# Fitting a minibinder to a bacterial conjugal transfer protein

The binding site on this bacterial conjugal transfer protein poses a mixed chemical problem. Its loops display isoleucine and valine among serines and arginines, so a partner has to cover greasy side chains while satisfying the polar and charged groups beside them. The binder here is a helical minibinder of 90 residues. All structures and binding effects below are inferred by computation, not measured.

Target sequence: MSQPKTLKKRIENRIARTKKTDVFLPRDFADLSGEDQILRALRSLVKDGSLMRLGYGVYARAMRSRISGRPIISSSNGFHSAALQALTKLGVAWEQSDSTKAYNEGRSTQIPVNPTVKVKTRFNRRLSDGRTELRVER

Starting binder: MYTSKEIKNFLIKVVEKALKDPYVIGQEKIDVWELYEILKNGEVSDKELIRYTKKFHELAKGPYLKAFVKRLPKSMQKILFEIWKQVEKQ

The predicted pose of the binder on its target:
């Protein structure tokens, strides 16, 4: 007879098995429990350093930095990738900013430090990892 | 002998090259990306800069960053090792 897993463990396991995104919303776990219990479990995972809260209701897979000792997003392209994944999950239509297009097309060699997007709809939510934030170009 | 400003500016240049290098991947790329954010967006004291420079030296023992350092122009390799030697004495 297997032992039942806790909600926190179930969420942790689903995150570990998820390969297509580094970003999670409470609704990604709605089949497992009620919203209050899911939010409590997500806060616990943030406290553990397994997740980082990027903004209201937006969480990213995280790990402890070997450099600063602080939580960092565990993605090869860091906050840049996580911010874009978050916009897509939130249903926000976005496109690359002029500065990002210039970099990708070889017209600029500077790596944009803060991700910048043009949005096609109104977007008021702040997303940040504590050092870097999503910027909206108009 | 390198000032803090010279060390910081040189490290930013090296880290930018590492982030553009297709063979710097995995955990080492995650670490290098954080270092870039610290150097470009953070307020870094001279003491913190010394600490992060030492941490970068440790990271460069990993397989991907070790190979990346060997791919740097020889002049940059020399400066990098001189900086590492200088900060390890502090």
């Amino acid at each position: 007879m297997s032992q039942p897993k806790t909600l926190k463990k179930r969420i942790e396991n689903r995150i570990a098995r998820t390969k297509k995104t580094d970003v999670f919303l409470p609704r990604d776990f709605a089949d497992l429990s009620g919203e209050d219990q899911i939010l409590r479990a997500l806060r616990s995972l943030v406290k553990d350093g397994s997740l980082m809260r990027l903004g209201y209701g937006v969480y990213a897979r995280a790990m402890r930095s070997r450099i600063s000792g602080r939580p960092i997003i565990s993605s090869s392209n860091g906050f840049h990738s996580a911010a874009l994944q978050a916009l897509t999950k939130l249903g926000v239509a976005w496109e690359q900013s002029d500065s990002t297009k210039a970099y990708n097309e070889g017209r600029s060699t500077q790596i944009p430090v803060n991700p910048t997007v043009k949005v096609k709809t109104r977007f008021n939510r702040r997303l940040s990892d504590g050092r870097t934030e999503l910027r909206v170009e108009r | 002998m390198y000032t803090s400003k010279e060390i910081k500016n040189f490290l930013i240049k090296v880290v930018e090259k590492a982030l553009k290098d297709p063979y710097v991947i995995g955990q080492e790329k995650i670490d290098v990306w954080e270092l870039y954010e610290i150097l470009k967006n953070g307020e870094v004291s001279d003491k913190e800069l010394i600490r992060y420079t030492k941490k970068f030296h440790e990271l460069a023992k990993g397989p991907y960053l070790k190979a990346f350092v060997k791919r740097l122009p020889k002049s940059m390799q020399k400066i990098l090792f001189e900086i590492w030697k200088q900060v390890e004495k502090q």

Each mutant is built on and compared with the reference, meaning the best design so far. Residues belong to the binder unless labelled as the target's.

## 1. I30→L/N41→Y

If I30→L/N41→Y is introduced, the predicted verdict for binding is severe impairment. In helix 2, I30 rests against target M63, S74 and S75, while N41 touches target V113 and hydrogen-bonds to target T132 and the R131 backbone. The mutant cannot be placed reliably on the target. Altered branching at 30 or a bulky ring at 41 could be responsible.

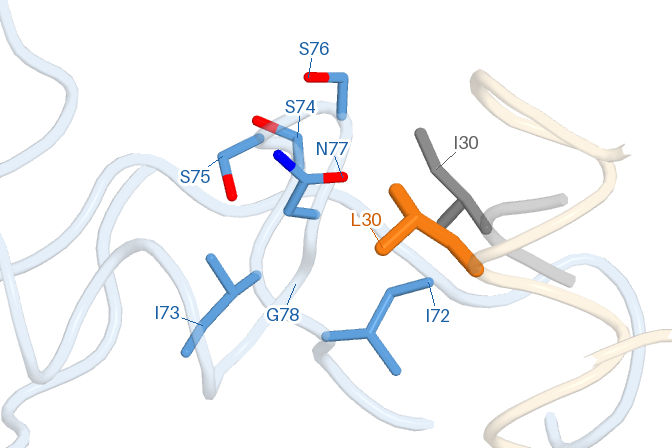
I30→L near target I72 through G78, with the old side chain gray, the new one orange and target residues blue. These views use one predicted model apiece and draw its polar contacts as dashes; the description keeps to bonds found in a majority of the models.

## 2. G42→E

The G42→E mutant is predicted to engage the target about as strongly as the reference does. The loop glycine has no stable contact, whereas glutamate forms salt bridges with target R70 and R131. Meanwhile, E34 picks up target R70 but loses its hydrogen bond to target S65, and I38 leaves target R131. Gains and losses may cancel, and the mutation is not kept.

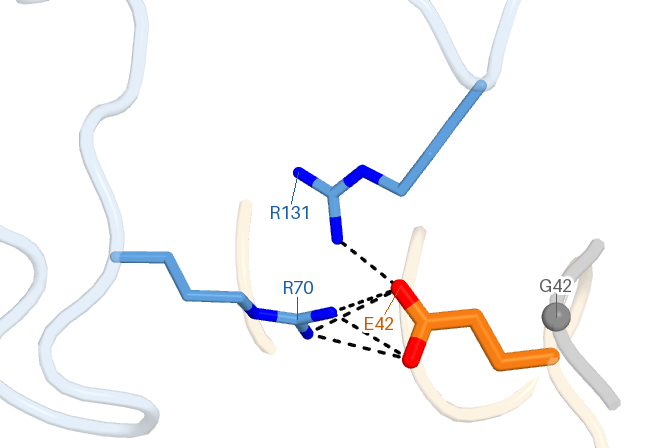
G42→E with target R70 and R131.

## 3. E34→H/K55→N

As a variant of the reference, E34→H/K55→N is a stronger predicted binder. In helix 2, H34 gives up glutamate's salt bridge with target R131, but still hydrogen-bonds to target S68 and lies against target S65 and I72. In helix 3, N55 preserves lysine's contact with target I67 and adds a hydrogen bond to its backbone, a job suited to a short amide. L35 also settles against target I67. Either mutation may supply the gain, and both enter the reference.

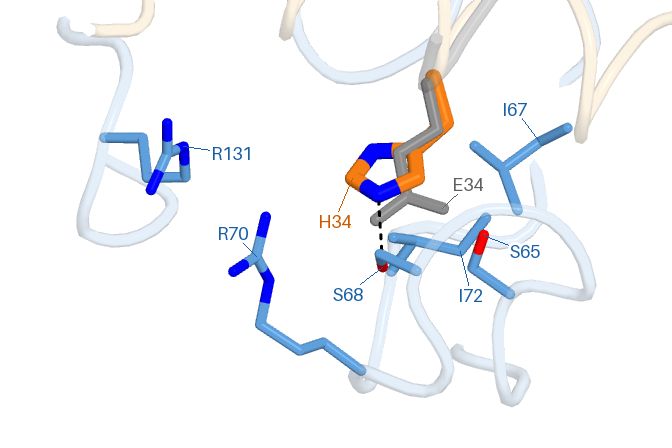
E34→H among target S65, S68, I72 and R131.

## 4. G42→E

If G42→E is introduced into this new reference, binding is expected to improve. Glycine only grazes target R131, and glutamate again pairs with target R70 and R131. One possible reason for the different outcome is that E34 no longer competes for those arginines. A mutation's value can depend on its neighbours. E42 is carried forward.

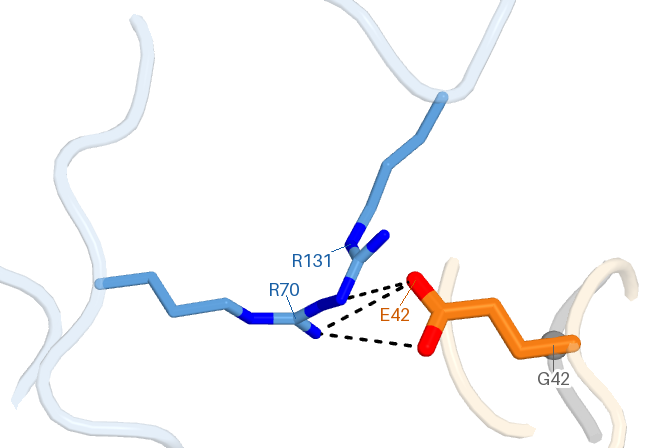
G42→E beside target R70 and R131.

## 5. E28→F

The E28→F mutant engages the target about as strongly as the reference in the model. Both side chains at this helix 2 position only brush target R66, so the ring probably finds little surface to bury. The reference keeps E28.

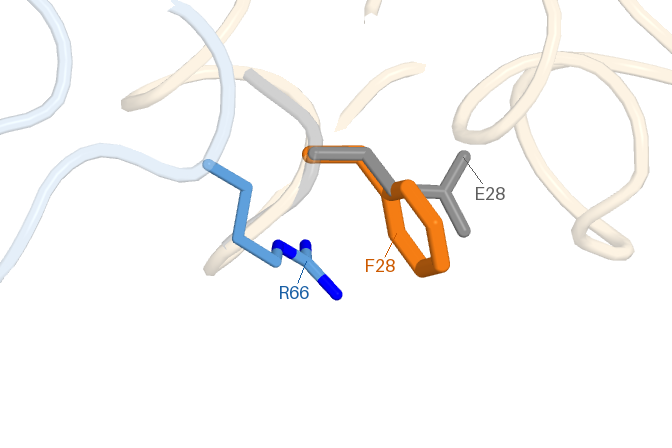
E28→F near target R66.

## 6. L19→F/N55→L

As a variant of the reference, L19→F/N55→L is predicted to be a far weaker binder. L19 in helix 1 normally meets target I111, and N55 holds the backbone of target I67. No dependable complex emerges. Leucine cannot make asparagine's side-chain hydrogen bond, and phenylalanine may crowd target I111, but their effects cannot be separated. Neither is kept.

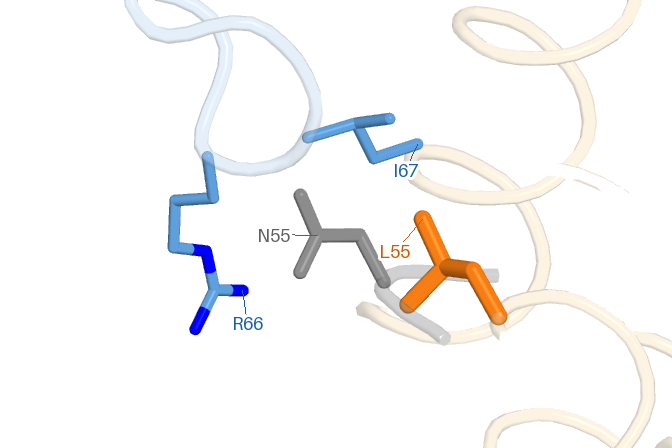
N55→L beside target R66 and I67.

## 7. Y52→F/N55→Y

If Y52→F/N55→Y is introduced, the computed verdict is a large loss of binding. In the reference, Y52 in helix 3 lies against target I67 and S68, next to N55. The mutations remove a hydroxyl at 52 and replace the small amide at 55 with a large ring. Either might upset the fit around this target loop, though the mutant's placement is too uncertain to tell. The reference stands.

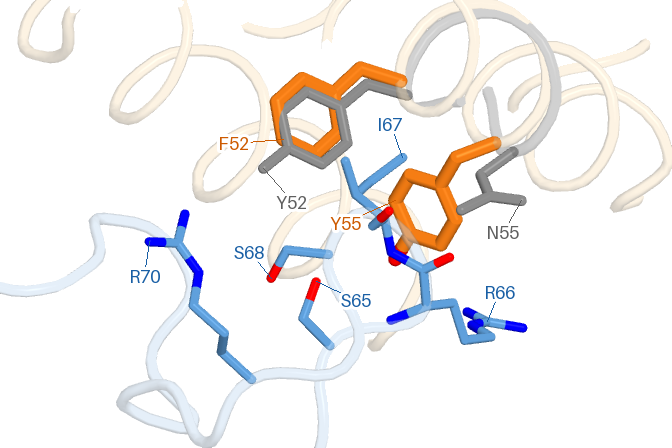
Y52→F/N55→Y laid onto the reference pose, near target S65 through S68 and R70.

## 8. F56→P

The F56→P mutant is expected to engage the target far less strongly than the reference. F56 hardly reaches target I67, yet replacing it leaves no convincing bound arrangement. Proline lacks the backbone NH that a helix uses for hydrogen bonding, so it probably distorts helix 3. Losing the ring may also loosen the binder's own packing. F56 stays.

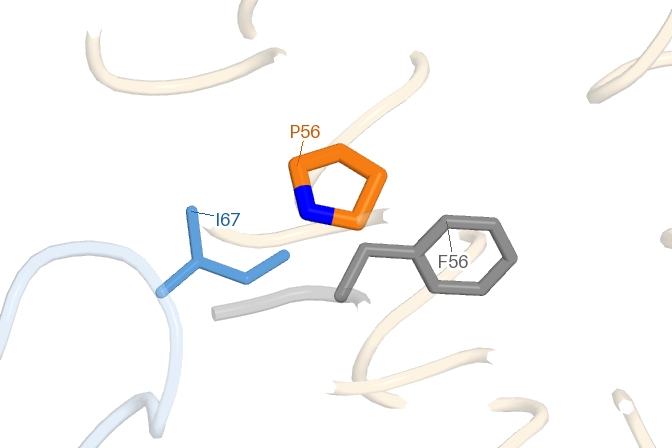
F56→P near target I67.

## 9. H34→D/E42→D

As a variant of the reference, H34→D/E42→D is a weaker binder in the model. D34 retains histidine's partners and adds a hydrogen bond to target S65 and a salt bridge with target R131. D42, a carbon shorter than glutamate, holds target R131 but loses target R70. W33 and Y36 also slip off target V113. These losses may outweigh the additions, and both mutations are dropped.

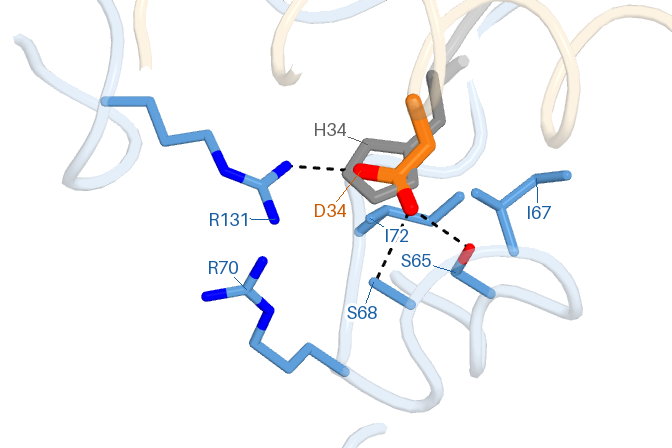
H34→D among target S65, S68, R70 and R131.

## 10. L59→W

If L59→W is introduced, predicted binding is greatly impaired. L59 in helix 3 leans on target R66, while the mutant has no trustworthy position on the target. The indole is plausibly too large for this space, and leucine remains.

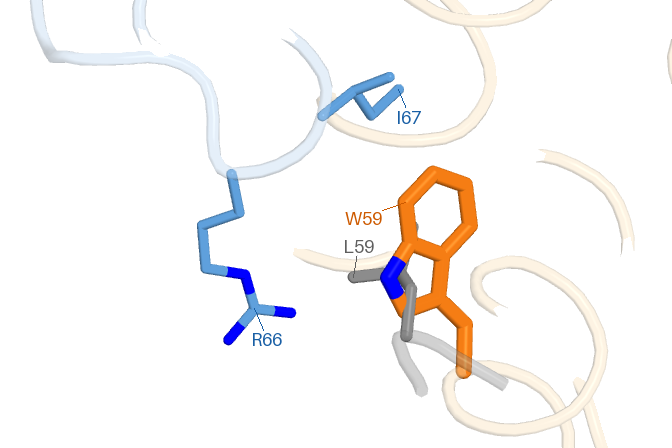
L59→W beside target R66 and I67.

## 11. L35→S

The L35→S mutant is modelled as engaging the target much less strongly than the reference. L35 in helix 2 covers target I67, and with serine there the complex is no longer well defined. A small polar side chain likely leaves that isoleucine poorly covered and may weaken the binder's own core. L35 is retained.

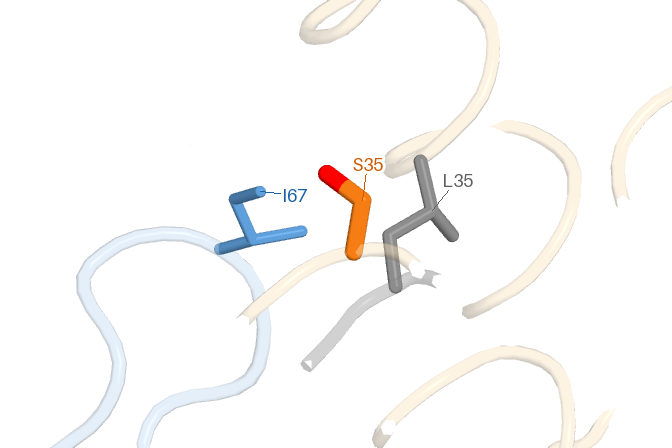
L35→S next to target I67.

## 12. Q27→F/L59→I

As a variant of the reference, Q27→F/L59→I is predicted to be about equally effective. In helix 2, F27 rests on target M63, which glutamine only skims. I59 maintains contact with target R66 and also reaches target I67. The contacts do not explain why this extra packing brings no benefit. The reference is unchanged.

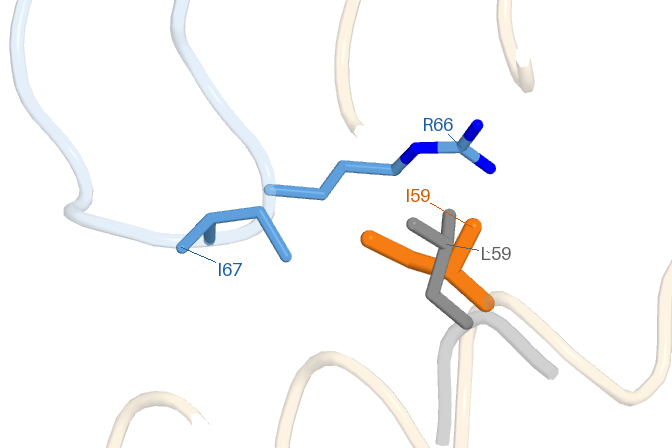
L59→I beside target R66 and I67.

## 13. K20→N/K29→R

If K20→N/K29→R is introduced, the predicted verdict is improvement. In helix 1, N20 gives up lysine's packing against target Y103 and I111, but nestles against target T109 and keeps the hydrogen bond to its backbone. In helix 2, R29 stays on target S76 and adds hydrogen bonds to target N77 and Y103, as suits its broad guanidinium group. The L19 backbone also bonds to target Y103. This network may explain the gain, though neither mutation is tested alone. Both join the reference.

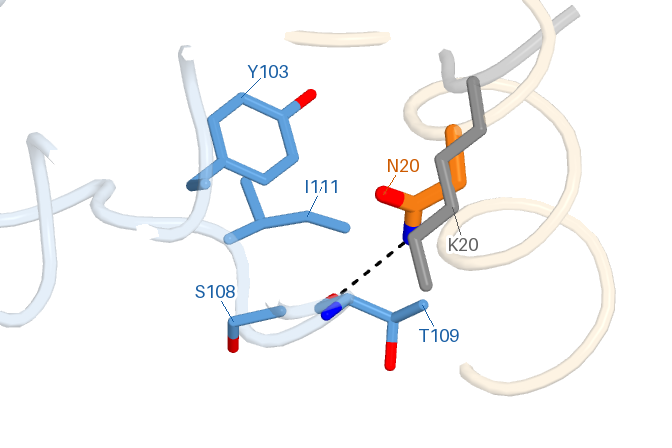
K20→N with target Y103, S108, T109 and I111.

## 14. H34→D

The H34→D mutant is computed to engage the target about as strongly as the reference. Aspartate again gains a hydrogen bond to target S65 and a salt bridge with target R131, but D31 loses its bond to target S65, and R29 its bond to target Y103. This apparent trade points to E42→D as the likelier liability in mutant 9, although the backgrounds differ. H34 stays.

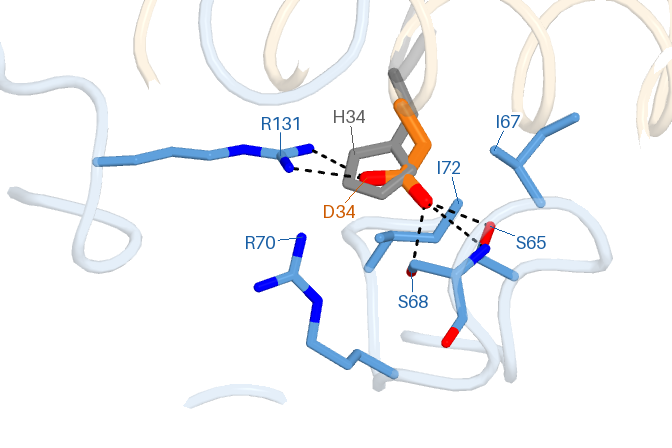
H34→D with target S65, S68, I72 and R131.

## 15. E37→P/F56→Y

As a variant of the reference, E37→P/F56→Y is a weaker predicted binder. E37 touches target V113 but sits near the like-charged target D129. Proline removes that charge and contacts target R131, while W33 and Y36 lose target V113. Y56, like phenylalanine, scarcely meets target I67. Proline may disturb helix 2 enough to outweigh any relief of repulsion, although the new hydroxyl at 56 could also contribute. Neither is adopted.

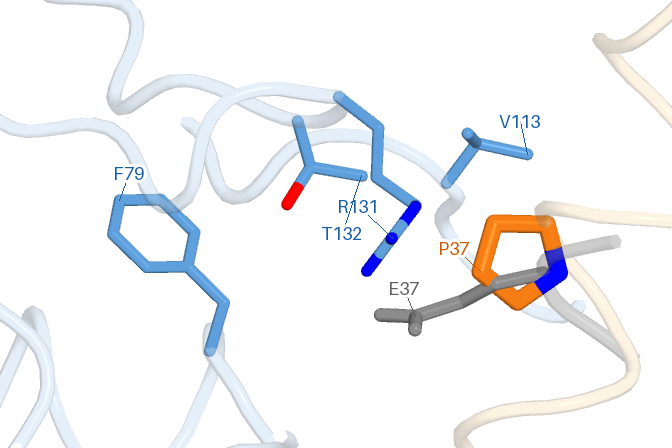
E37→P among target F79, V113, R131 and T132.

## 16. I38→Y/L59→Y

If I38→Y/L59→Y is introduced, binding is expected to fall sharply. I38 in helix 2 lightly contacts target I67, S68 and R70, and L59 lies against target R66 and I67. The mutant yields no reliable complex. Rings on either side of this loop may crowd it, consistent with L59→W. The reference stands.

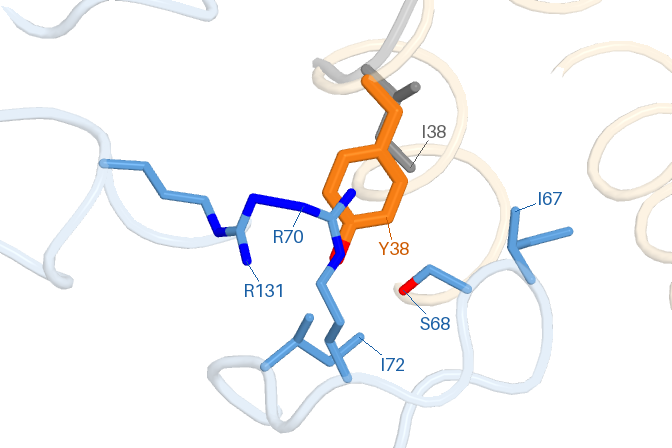
I38→Y laid onto the reference pose, near target I67, S68, R70, I72 and R131.

## What this target asks of a binder

The best design is mutant 13, which carries K20→N/K29→R/E34→H/G42→E/K55→N and is predicted to bind far better than the start.

Final binder: MYTSKEIKNFLIKVVEKALNDPYVIGQERIDVWHLYEILKNEEVSDKELIRYTKNFHELAKGPYLKAFVKRLPKSMQKILFEIWKQVEKQ

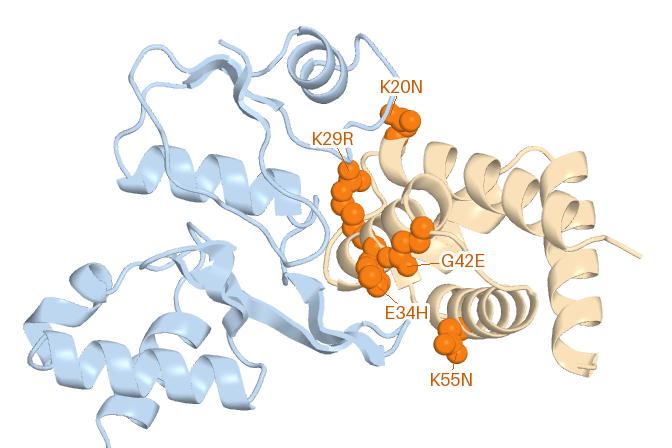
The final complex, with the target pale blue, the binder pale orange and side chains that differ from the start as orange spheres.

The predictions favor hydrophobic cover for two patches. L35, Y52 and L59 surround target I67, while L19, W33 and Y36 cover the stretch from target I111 to V113. I30 adds packing against target M63.

Around these patches, they favor polar groups with the right reach: asparagines at 20 and 55 for the target's backbone, arginine at 29 for target N77 and Y103, and aspartate at 31 for target R66. Glutamate at 42 spans target R70 and R131, and helps once H34 and N55 are present. In the final background, position 34 accepts histidine or aspartate.

The predictions argue against proline in the interface helices, serine at 35 and large rings at 59. Paired mutations also suggest caution in replacing N55 or shortening E42, and phenylalanine at 27 or 28 offers no evident gain.